A methionine on a short loop between two helices marks this binding site on an HPt domain-containing protein from Kriegella. Aspartates flank it, and a leucine-rich helical surface lies alongside.

The target sequence: MKNFKTLQSLTKNNANSDAANIDLKPLYDDCMGDCDMLEELIGLYKKNILEFVGQTKINLENQDCKGLKFSIHKLKCSLLLLKTQDLFNIVEKMHVICVAEEDTGQLQNLFKCFLDSYPSIERAIDKQFLNLLNKE

The starting binder, an antibody Fv: VH: QVQLQQSGPELEKPGASVKISCKASGYTFTDDSVNWVKQSHGKSLEWIGLIFPFFGVTSYNQKFRGKATLTVDKSSSTAYMDLLSLTSEDSAVYFCARLRLGESLLDYWGSGTPVTVSS VL: DIELTQSPAIMSASPGEKVTMTCSASSSVNFLHWYQQKSGTSPKRWIYDASILLSGVPGRFSGSGSGNSYSLTISSVEAEDDATYYCQQVYKIPATFGSGTKVEIK

Backbone model:
Amino acid sequence: MKNFKTLQSLTKNNANSDAANIDLKPLYDDCMGDCDMLEELIGLYKKNILEFVGQTKINLENQDCKGLKFSIHKLKCSLLLLKTQDLFNIVEKMHVICVAEEDTGQLQNLFKCFLDSYPSIERAIDKQFLNLLNKE
Amino acid sequence: QVQLQQSGPELEKPGASVKISCKASGYTFTDDSVNWVKQSHGKSLEWIGLIFPFFGVTSYNQKFRGKATLTVDKSSSTAYMDLLSLTSEDSAVYFCARLRLGESLLDYWGSGTPVTVSS
Amino acid sequence: DIELTQSPAIMSASPGEKVTMTCSASSSVNFLHWYQQKSGTSPKRWIYDASILLSGVPGRFSGSGSGNSYSLTISSVEAEDDATYYCQQVYKIPATFGSGTKVEIK
């Protein structure tokens, strides 16, 4: 099974990227307007991303599918919380490949897509949070 | 079918503490927050605070800081509220309610736990 | 704290009458819900974001408003509408509820 369309879809889909579509207002409202709680949740999101990145480097290097599945599972709640759907879709594809015990070369490509996408998402989150703070 | 099953009525003396439980079923407990609401007899509803079970992160109404403590046990899908140093003003019905993420709505409520503080 | 003032506190209506109740916020809010509570029961979700009826809510109910002025209307009340209706803002911590409007059906 070829994943060429999948990889092109991920890299081509900048118009629907998480960075362009991030909106913290729903989560702010879920926090009952508590900016301190929102800031704490954003911090946990970023921490969980960094943990995933570090563990995935190790798990891919060691061909540790069990470790990779665990790291993906831990991250999903954070990705859904901030509605970073493109990152969620990437880790879902990694999960499917890992469960099927298939081509680790595709896992490296998906992980690269994740790494390439995240910095702009983080900047968009930070910008949105500052905008919420300035509105009082 | 979403359900929030609360612990039964409590009768306590002033100065005591009580722990109220709220067991969730019919949804993934860690997907949504749990909120707590106080309803004193003949009075409106007061929001106490919320907890995100996956993260353990809490937010409190300032009025209830030091009075209420919110915790969860993810393995049993149960939320808890501890009320400390009870006074007659704490006599009320206490509700837990689910807040579905993205909607900011208390969409399912427990049946309530009456707490009576006698002098 | 954002104070929500509901009016009237109590109203009586006969089946088939139109009733309107209001919820007034002490400052502008962007996100307001309504709940129904029947005597001896817990509150139920009713109206989402001022105007969207939630599943199971009869079509005779409607909500409107924005900013600091909101209303709930029952176009033709029925006996089952005997309840207290609460508005809630979730815009600014702490989340607050209105004082309630008790609708008595006679």

All structures and binding effects described here are predicted by computation, and none has been measured. Binder residues carry HC (heavy chain) or LC (light chain) and are numbered sequentially along each chain, while unprefixed residues belong to the target. Each candidate is made from the template, the best design so far.

Q: HC Thr58, in CDR-H2, only grazes Met37. Is HC Thr58→Tyr predicted to be a gain-of-affinity mutation?

A: No, predicted affinity falls sharply, and the template stays. The candidate has no reliable modelled pose, so contacts cannot explain the loss. Tyrosine may simply be too bulky here.

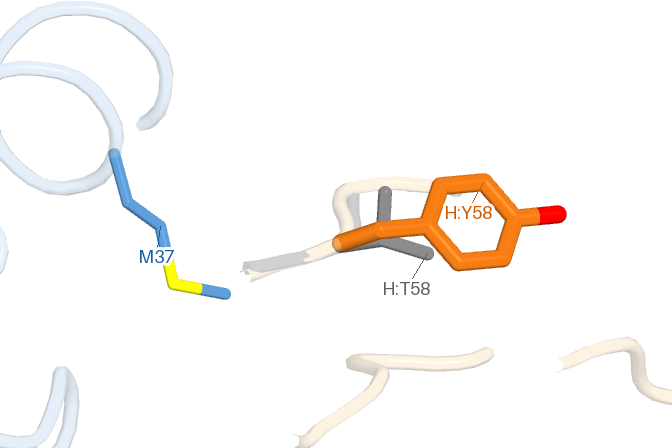
HC Thr58→Tyr beside Met37, with the old side chain in gray, the new one in orange and the target in blue. Here and below, any dashes link polar atoms that lie close in one sampled model; the text follows the consensus of the predictions, so the two can differ.

Q: HC Phe54 rests against Cys77, and LC Phe31 against Asp29. How is the HC Phe54→Tyr + LC Phe31→Leu candidate expected to bind compared with the template?

A: It is predicted to bind about as the template does, and is not kept. HC Tyr54 still meets Cys77 and adds a hydrogen bond to the Lys74 backbone, LC Leu31 stays against Asp29, and HC Phe55 picks up Ser78. The new bond may only repay the cost of taking a hydroxyl out of water, or the mutations may offset each other.

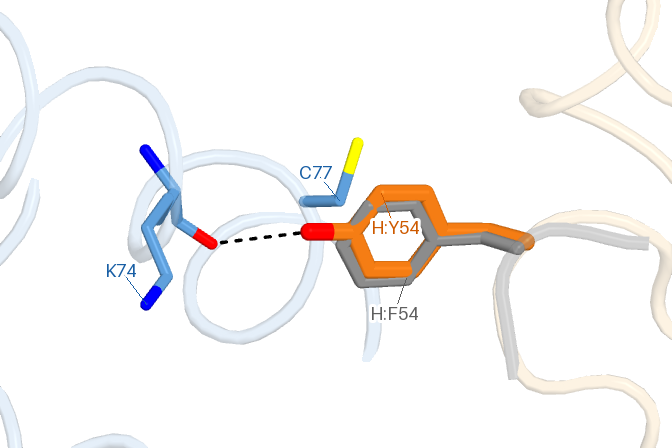
HC Phe54→Tyr with target residues Lys74 and Cys77.

Q: HC Gly102, in CDR-H3, hydrogen-bonds to Asp30 through its backbone. If HC Gly102→Phe goes into the binder, is the modelled complex more or less stable?

A: More stable, by prediction, and this candidate becomes the template. The backbone bond survives, and the ring lies against Pro26, Leu27, Leu81 and Lys83. HC Phe52 gains Leu27 and Leu81, and HC Phe55 gains Ser78, though other CDR-H3 residues give up some contact with Asp30 and Met32. The likely benefit is burial of nonpolar surface that glycine cannot reach.

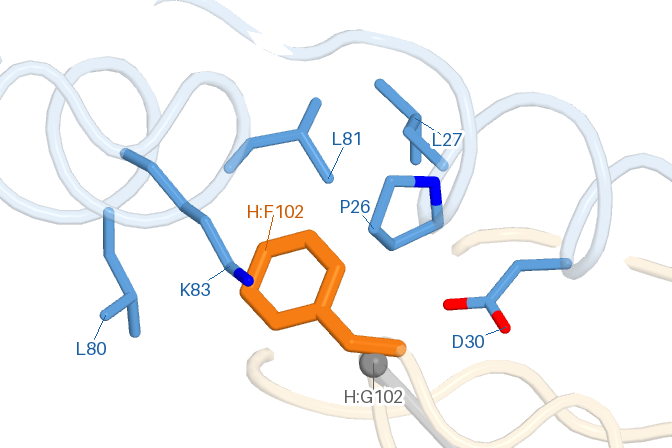
HC Gly102→Phe among Pro26, Leu27, Asp30, Leu81 and Lys83.

Q: HC Phe55, in CDR-H2, sits against Leu41, Leu44, Ser78 and Leu81. What is the predicted net effect on binding of HC Phe55→Met?

A: A net loss in predicted binding, so phenylalanine stays. Methionine reaches the same residues, so the contacts alone do not explain it. A flat, rigid ring plausibly fills this leucine-lined patch better than a flexible chain.

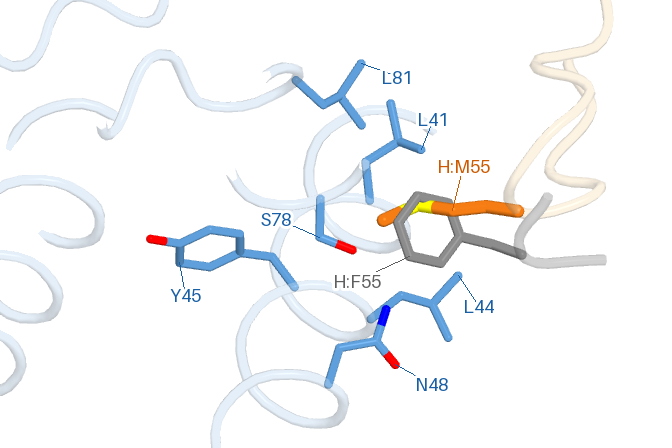
HC Phe55→Met with Leu41, Leu44, Ser78 and Leu81.

Q: HC Asp31, in CDR-H1, has no lasting target contact, while LC Phe31, in CDR-L1, leans on Asp29. Is HC Asp31→His + LC Phe31→Arg expected to enhance or reduce affinity?

A: It is expected to enhance it, and both mutations enter the template. HC His31 touches Cys77, and LC Arg31 forms a salt bridge with Asp29. Meanwhile HC Phe52 loses Cys31, and LC Lys92 loses a salt bridge to Glu136. Removing a negative charge and adding a positive one probably suits this acidic site, but neither mutation can be credited alone.

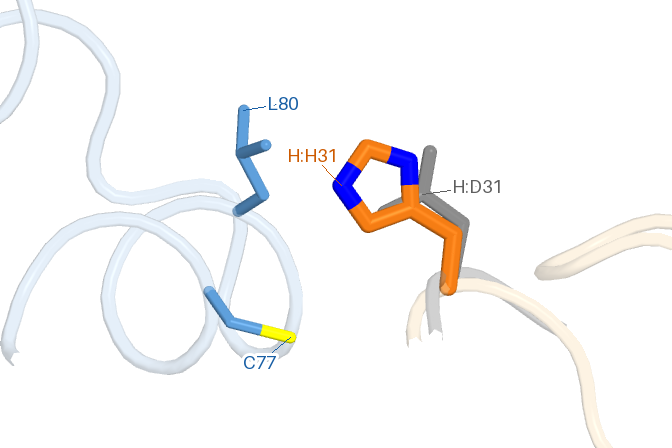
HC Asp31→His near Cys77 and Leu80.

Q: HC Thr58 makes only glancing contact with Met37. Is HC Thr58→His predicted to be a gain-of-affinity mutation?

A: No, predicted affinity is essentially unchanged, and the template stands. The histidine finds no steady partner on the target. Elsewhere HC Thr30 gains Cys77 and HC Phe52 loses Leu27. The position seems to accept this smaller ring without making use of it.

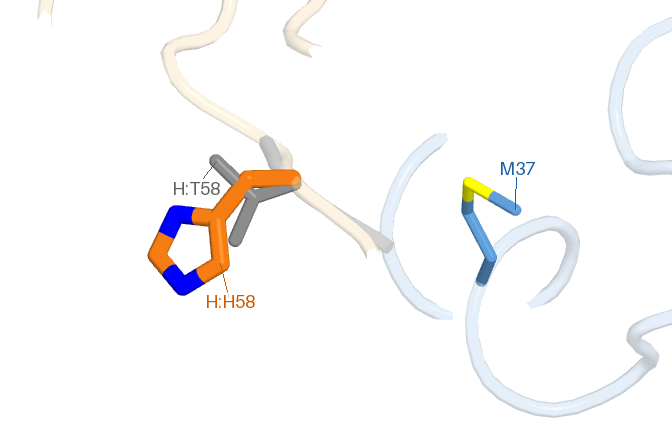
HC Thr58→His beside Met37.

Q: HC Phe52, in CDR-H2, nestles among Leu27, Met37, Leu41 and Leu81. HC Ser104, in CDR-H3, hydrogen-bonds to Asp30 through both backbone and side chain. How is HC Phe52→His + HC Ser104→Arg expected to bind compared with the template?

A: It is predicted to bind far more weakly and is dropped. No dependable pose emerges to show why. Histidine may be too polar for the hydrophobic cluster, arginine may not fit where serine does, or both.

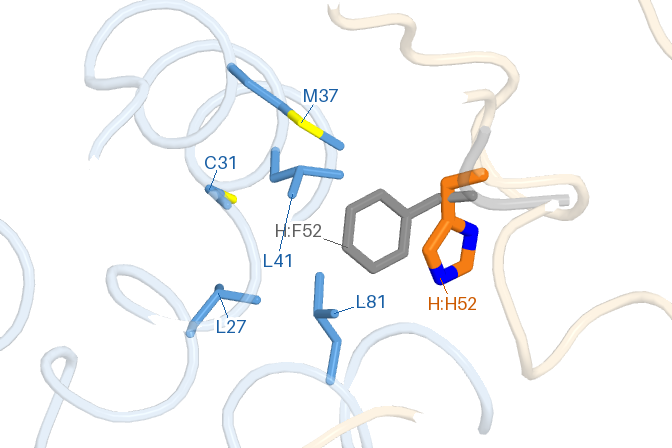
HC Phe52→His among Leu27, Cys31, Met37, Leu41 and Leu81.

Q: HC Phe55 covers Leu41, Leu44, Ser78 and Leu81. If HC Phe55→Leu goes into the binder, is the modelled complex more or less stable?

A: It is computed to be less stable, and the template is retained. Leucine keeps Leu41 and Leu44 but no longer reaches Ser78 or Leu81. Together with the methionine result, this suggests that being hydrophobic is not enough, and that the ring's size and shape matter.

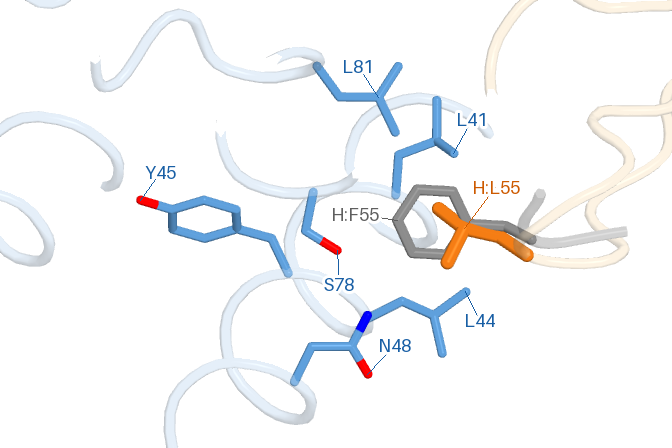
HC Phe55→Leu with Leu41, Leu44, Ser78 and Leu81.

Q: HC Phe55 occupies that same patch, while HC Phe102 contacts Pro26, Leu27, Leu81 and Lys83 and bonds to Asp30. What is the predicted net effect on binding of HC Phe55→Asn + HC Phe102→Lys?

A: A large net loss in predicted binding, so neither is adopted. HC Asn55 touches only Leu44, and HC Lys102 keeps only the backbone bond to Asp30. HC Phe52 loses Leu27, while HC Leu101 gains Asp30. Polar side chains probably leave both nonpolar patches poorly covered, though each mutation's share is unknown.

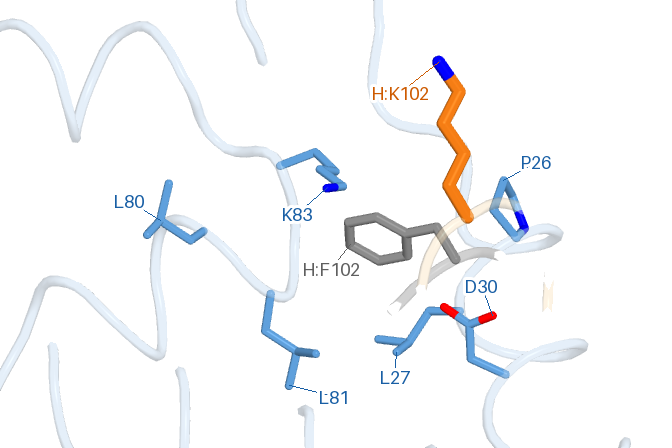
HC Phe102→Lys among Pro26, Leu27, Asp30, Leu81 and Lys83.

Q: HC Leu50, in CDR-H2, lies against Met37. Is HC Leu50→His expected to enhance or reduce affinity?

A: It is expected to do neither, and leucine remains. Histidine keeps the Met37 contact, which suggests that this position tolerates some polarity in a side chain of similar size.

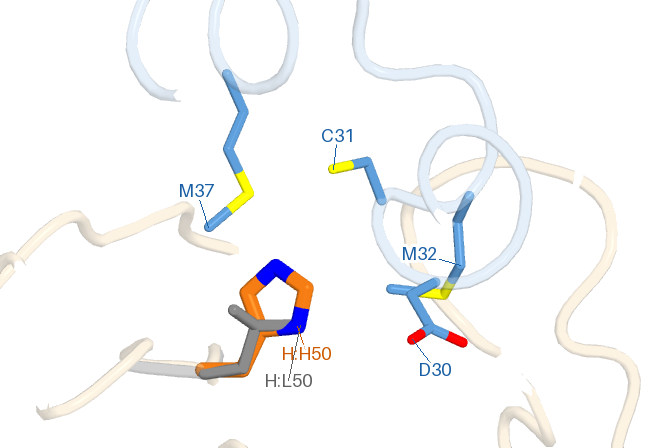
HC Leu50→His with Asp30, Cys31, Met32 and Met37.

Q: LC Ala95, in CDR-L3, touches Met32, the target's loop methionine. Is LC Ala95→Arg predicted to be a gain-of-affinity mutation?

A: No, it greatly reduces predicted affinity and is discarded. Arginine still touches Met32, but LC Ile93 loses Asp34 and HC Phe52 loses Leu27. A long, charged side chain likely crowds the nonpolar pocket around the methionine and shifts the target.

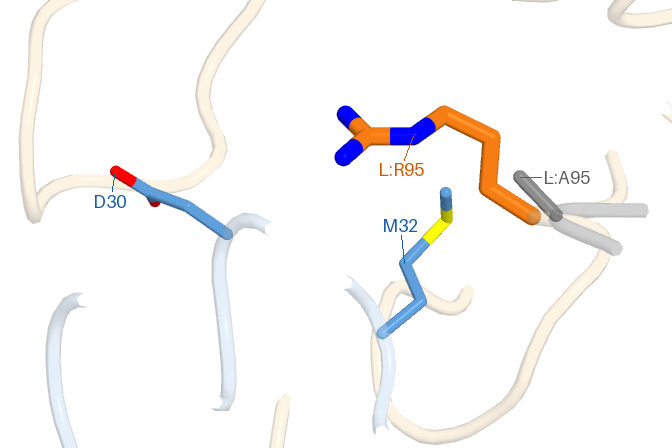
LC Ala95→Arg beside Asp30 and Met32.

Q: LC Arg31 forms a salt bridge with Asp29, and LC Tyr91, in CDR-L3, just brushes Met32 and Gly33. How is LC Arg31→His + LC Tyr91→Arg expected to bind compared with the template?

A: It is predicted to bind more tightly and becomes the template. LC His31 both hydrogen-bonds to Asp29 and rests against it, LC Arg91 only skims Gly33, and HC Phe52 regains Cys31. Histidine may fit Asp29 more snugly while the new arginine preserves positive charge near the acidic site, but their effects cannot be separated.

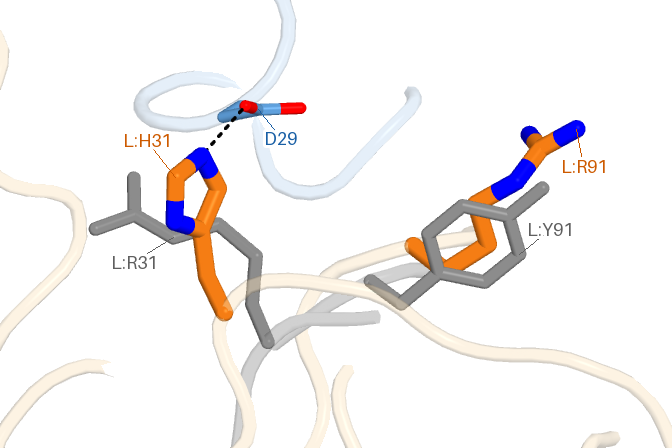
LC Arg31→His + LC Tyr91→Arg with Asp29.

Q: HC Phe102 lies against Pro26, Leu27, Leu81 and Lys83 and bonds to Asp30. LC Ile93, in CDR-L3, contacts Gly33 and Asp34 and shares a backbone-to-backbone hydrogen bond with Met32. With HC Phe102→Ala + LC Ile93→Phe, is the modelled complex more or less stable?

A: Less stable, as predicted for the pair, so the template holds. HC Ala102 retains only the Asp30 bond, and LC Phe93 keeps Gly33 and Asp34 but loses the Met32 bond. HC Phe52 lets go of Leu27, and HC Glu103 of Asp30. Nearby HC leucines gain contact with Met32 and Asp30, apparently too little to compensate.

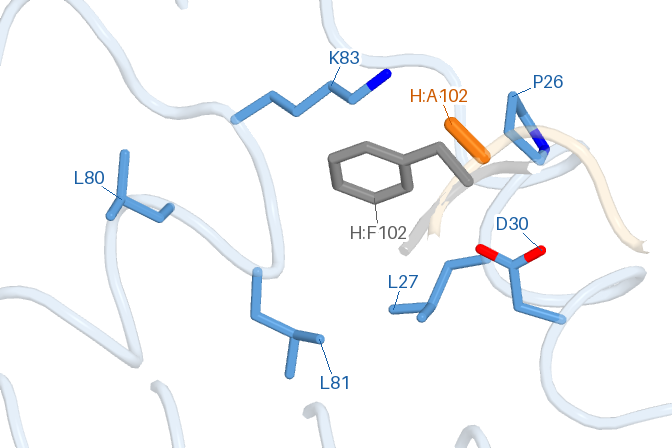
HC Phe102→Ala among Pro26, Leu27, Asp30, Leu81 and Lys83.

Q: HC Phe102 covers its largely nonpolar patch beside Asp30, and LC Ala95 sits against Met32. What is the predicted net effect on binding of HC Phe102→Asp + LC Ala95→Ile?

A: A large predicted loss, and the candidate is set aside. Without a trustworthy pose, any reason is conjecture. Aspartate would remove the ring and bring a negative charge near Asp30, while isoleucine could crowd Met32.

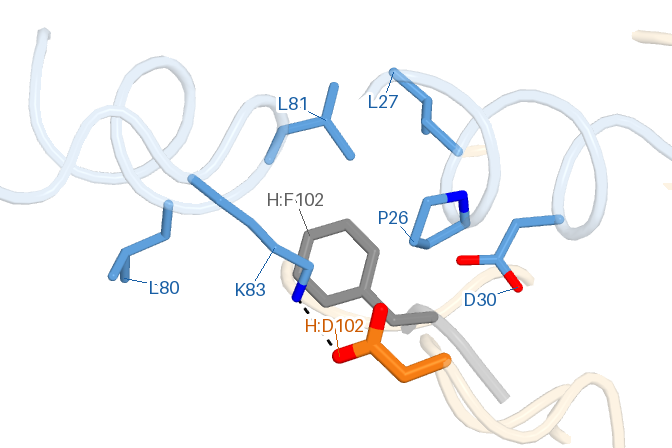
HC Phe102→Asp among Pro26, Leu27, Asp30, Leu81 and Lys83.

Q: HC Thr58 still scarcely reaches Met37. Is HC Thr58→Val expected to enhance or reduce affinity?

A: Neither is expected, and threonine stays. Valine has nearly the same shape and makes the same faint contact, so the threonine hydroxyl probably contributes little.

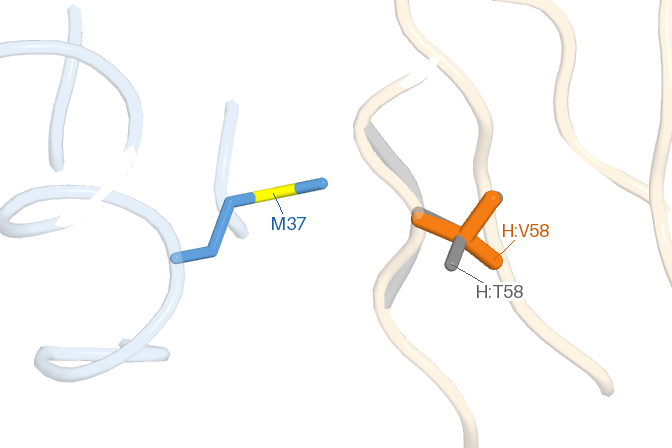
HC Thr58→Val beside Met37.

The best design overall differs from the start by HC Asp31→His + HC Gly102→Phe + LC Phe31→His + LC Tyr91→Arg. It is predicted to bind far better than the starting antibody, and its interface is modelled with confidence.

Its sequence: VH: QVQLQQSGPELEKPGASVKISCKASGYTFTHDSVNWVKQSHGKSLEWIGLIFPFFGVTSYNQKFRGKATLTVDKSSSTAYMDLLSLTSEDSAVYFCARLRLFESLLDYWGSGTPVTVSS VL: DIELTQSPAIMSASPGEKVTMTCSASSSVNHLHWYQQKSGTSPKRWIYDASILLSGVPGRFSGSGSGNSYSLTISSVEAEDDATYYCQQVRKIPATFGSGTKVEIK

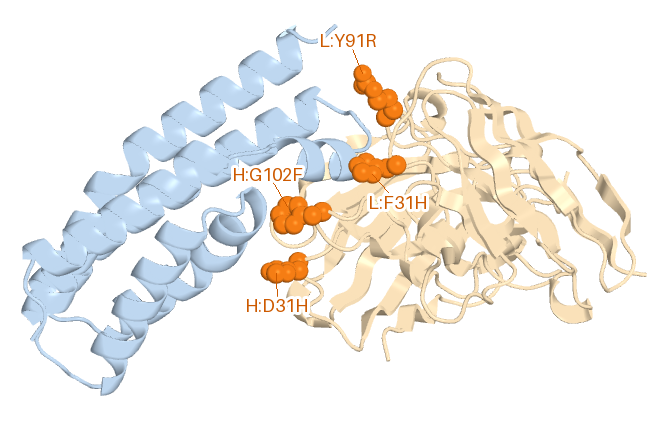
The whole final complex, with the target in pale blue, the binder in pale orange and the side chains that differ from the start as orange spheres.

On the target's helical surface, the predictions favor aromatic rings: HC Phe102 over Pro26, Leu27, Leu81 and Lys83, HC Phe55 over Leu41, Leu44, Ser78 and Leu81, and HC Phe52 against Leu27, Cys31, Met37 and Leu41. Single mutations support the first two, whereas HC Phe52 is changed only alongside another residue.

Around Met32, they favor a nonpolar pocket of HC Trp47, LC Val90 and a small LC Ala95, with the LC Ile93 backbone bonded to the target loop. The aspartates take hydrogen-bond partners: LC Asn30 and LC His31 for Asp29, the CDR-H3 backbone for Asp30, and HC Ser59 for Asp34. A somewhat more positive binder also appears favored, though that evidence comes from paired mutations.

The predictions argue against trading the rings for smaller, flexible or polar side chains, and against bulk or charge at LC Ala95. HC Thr58 offers no gain with histidine or valine, and tyrosine there is best avoided.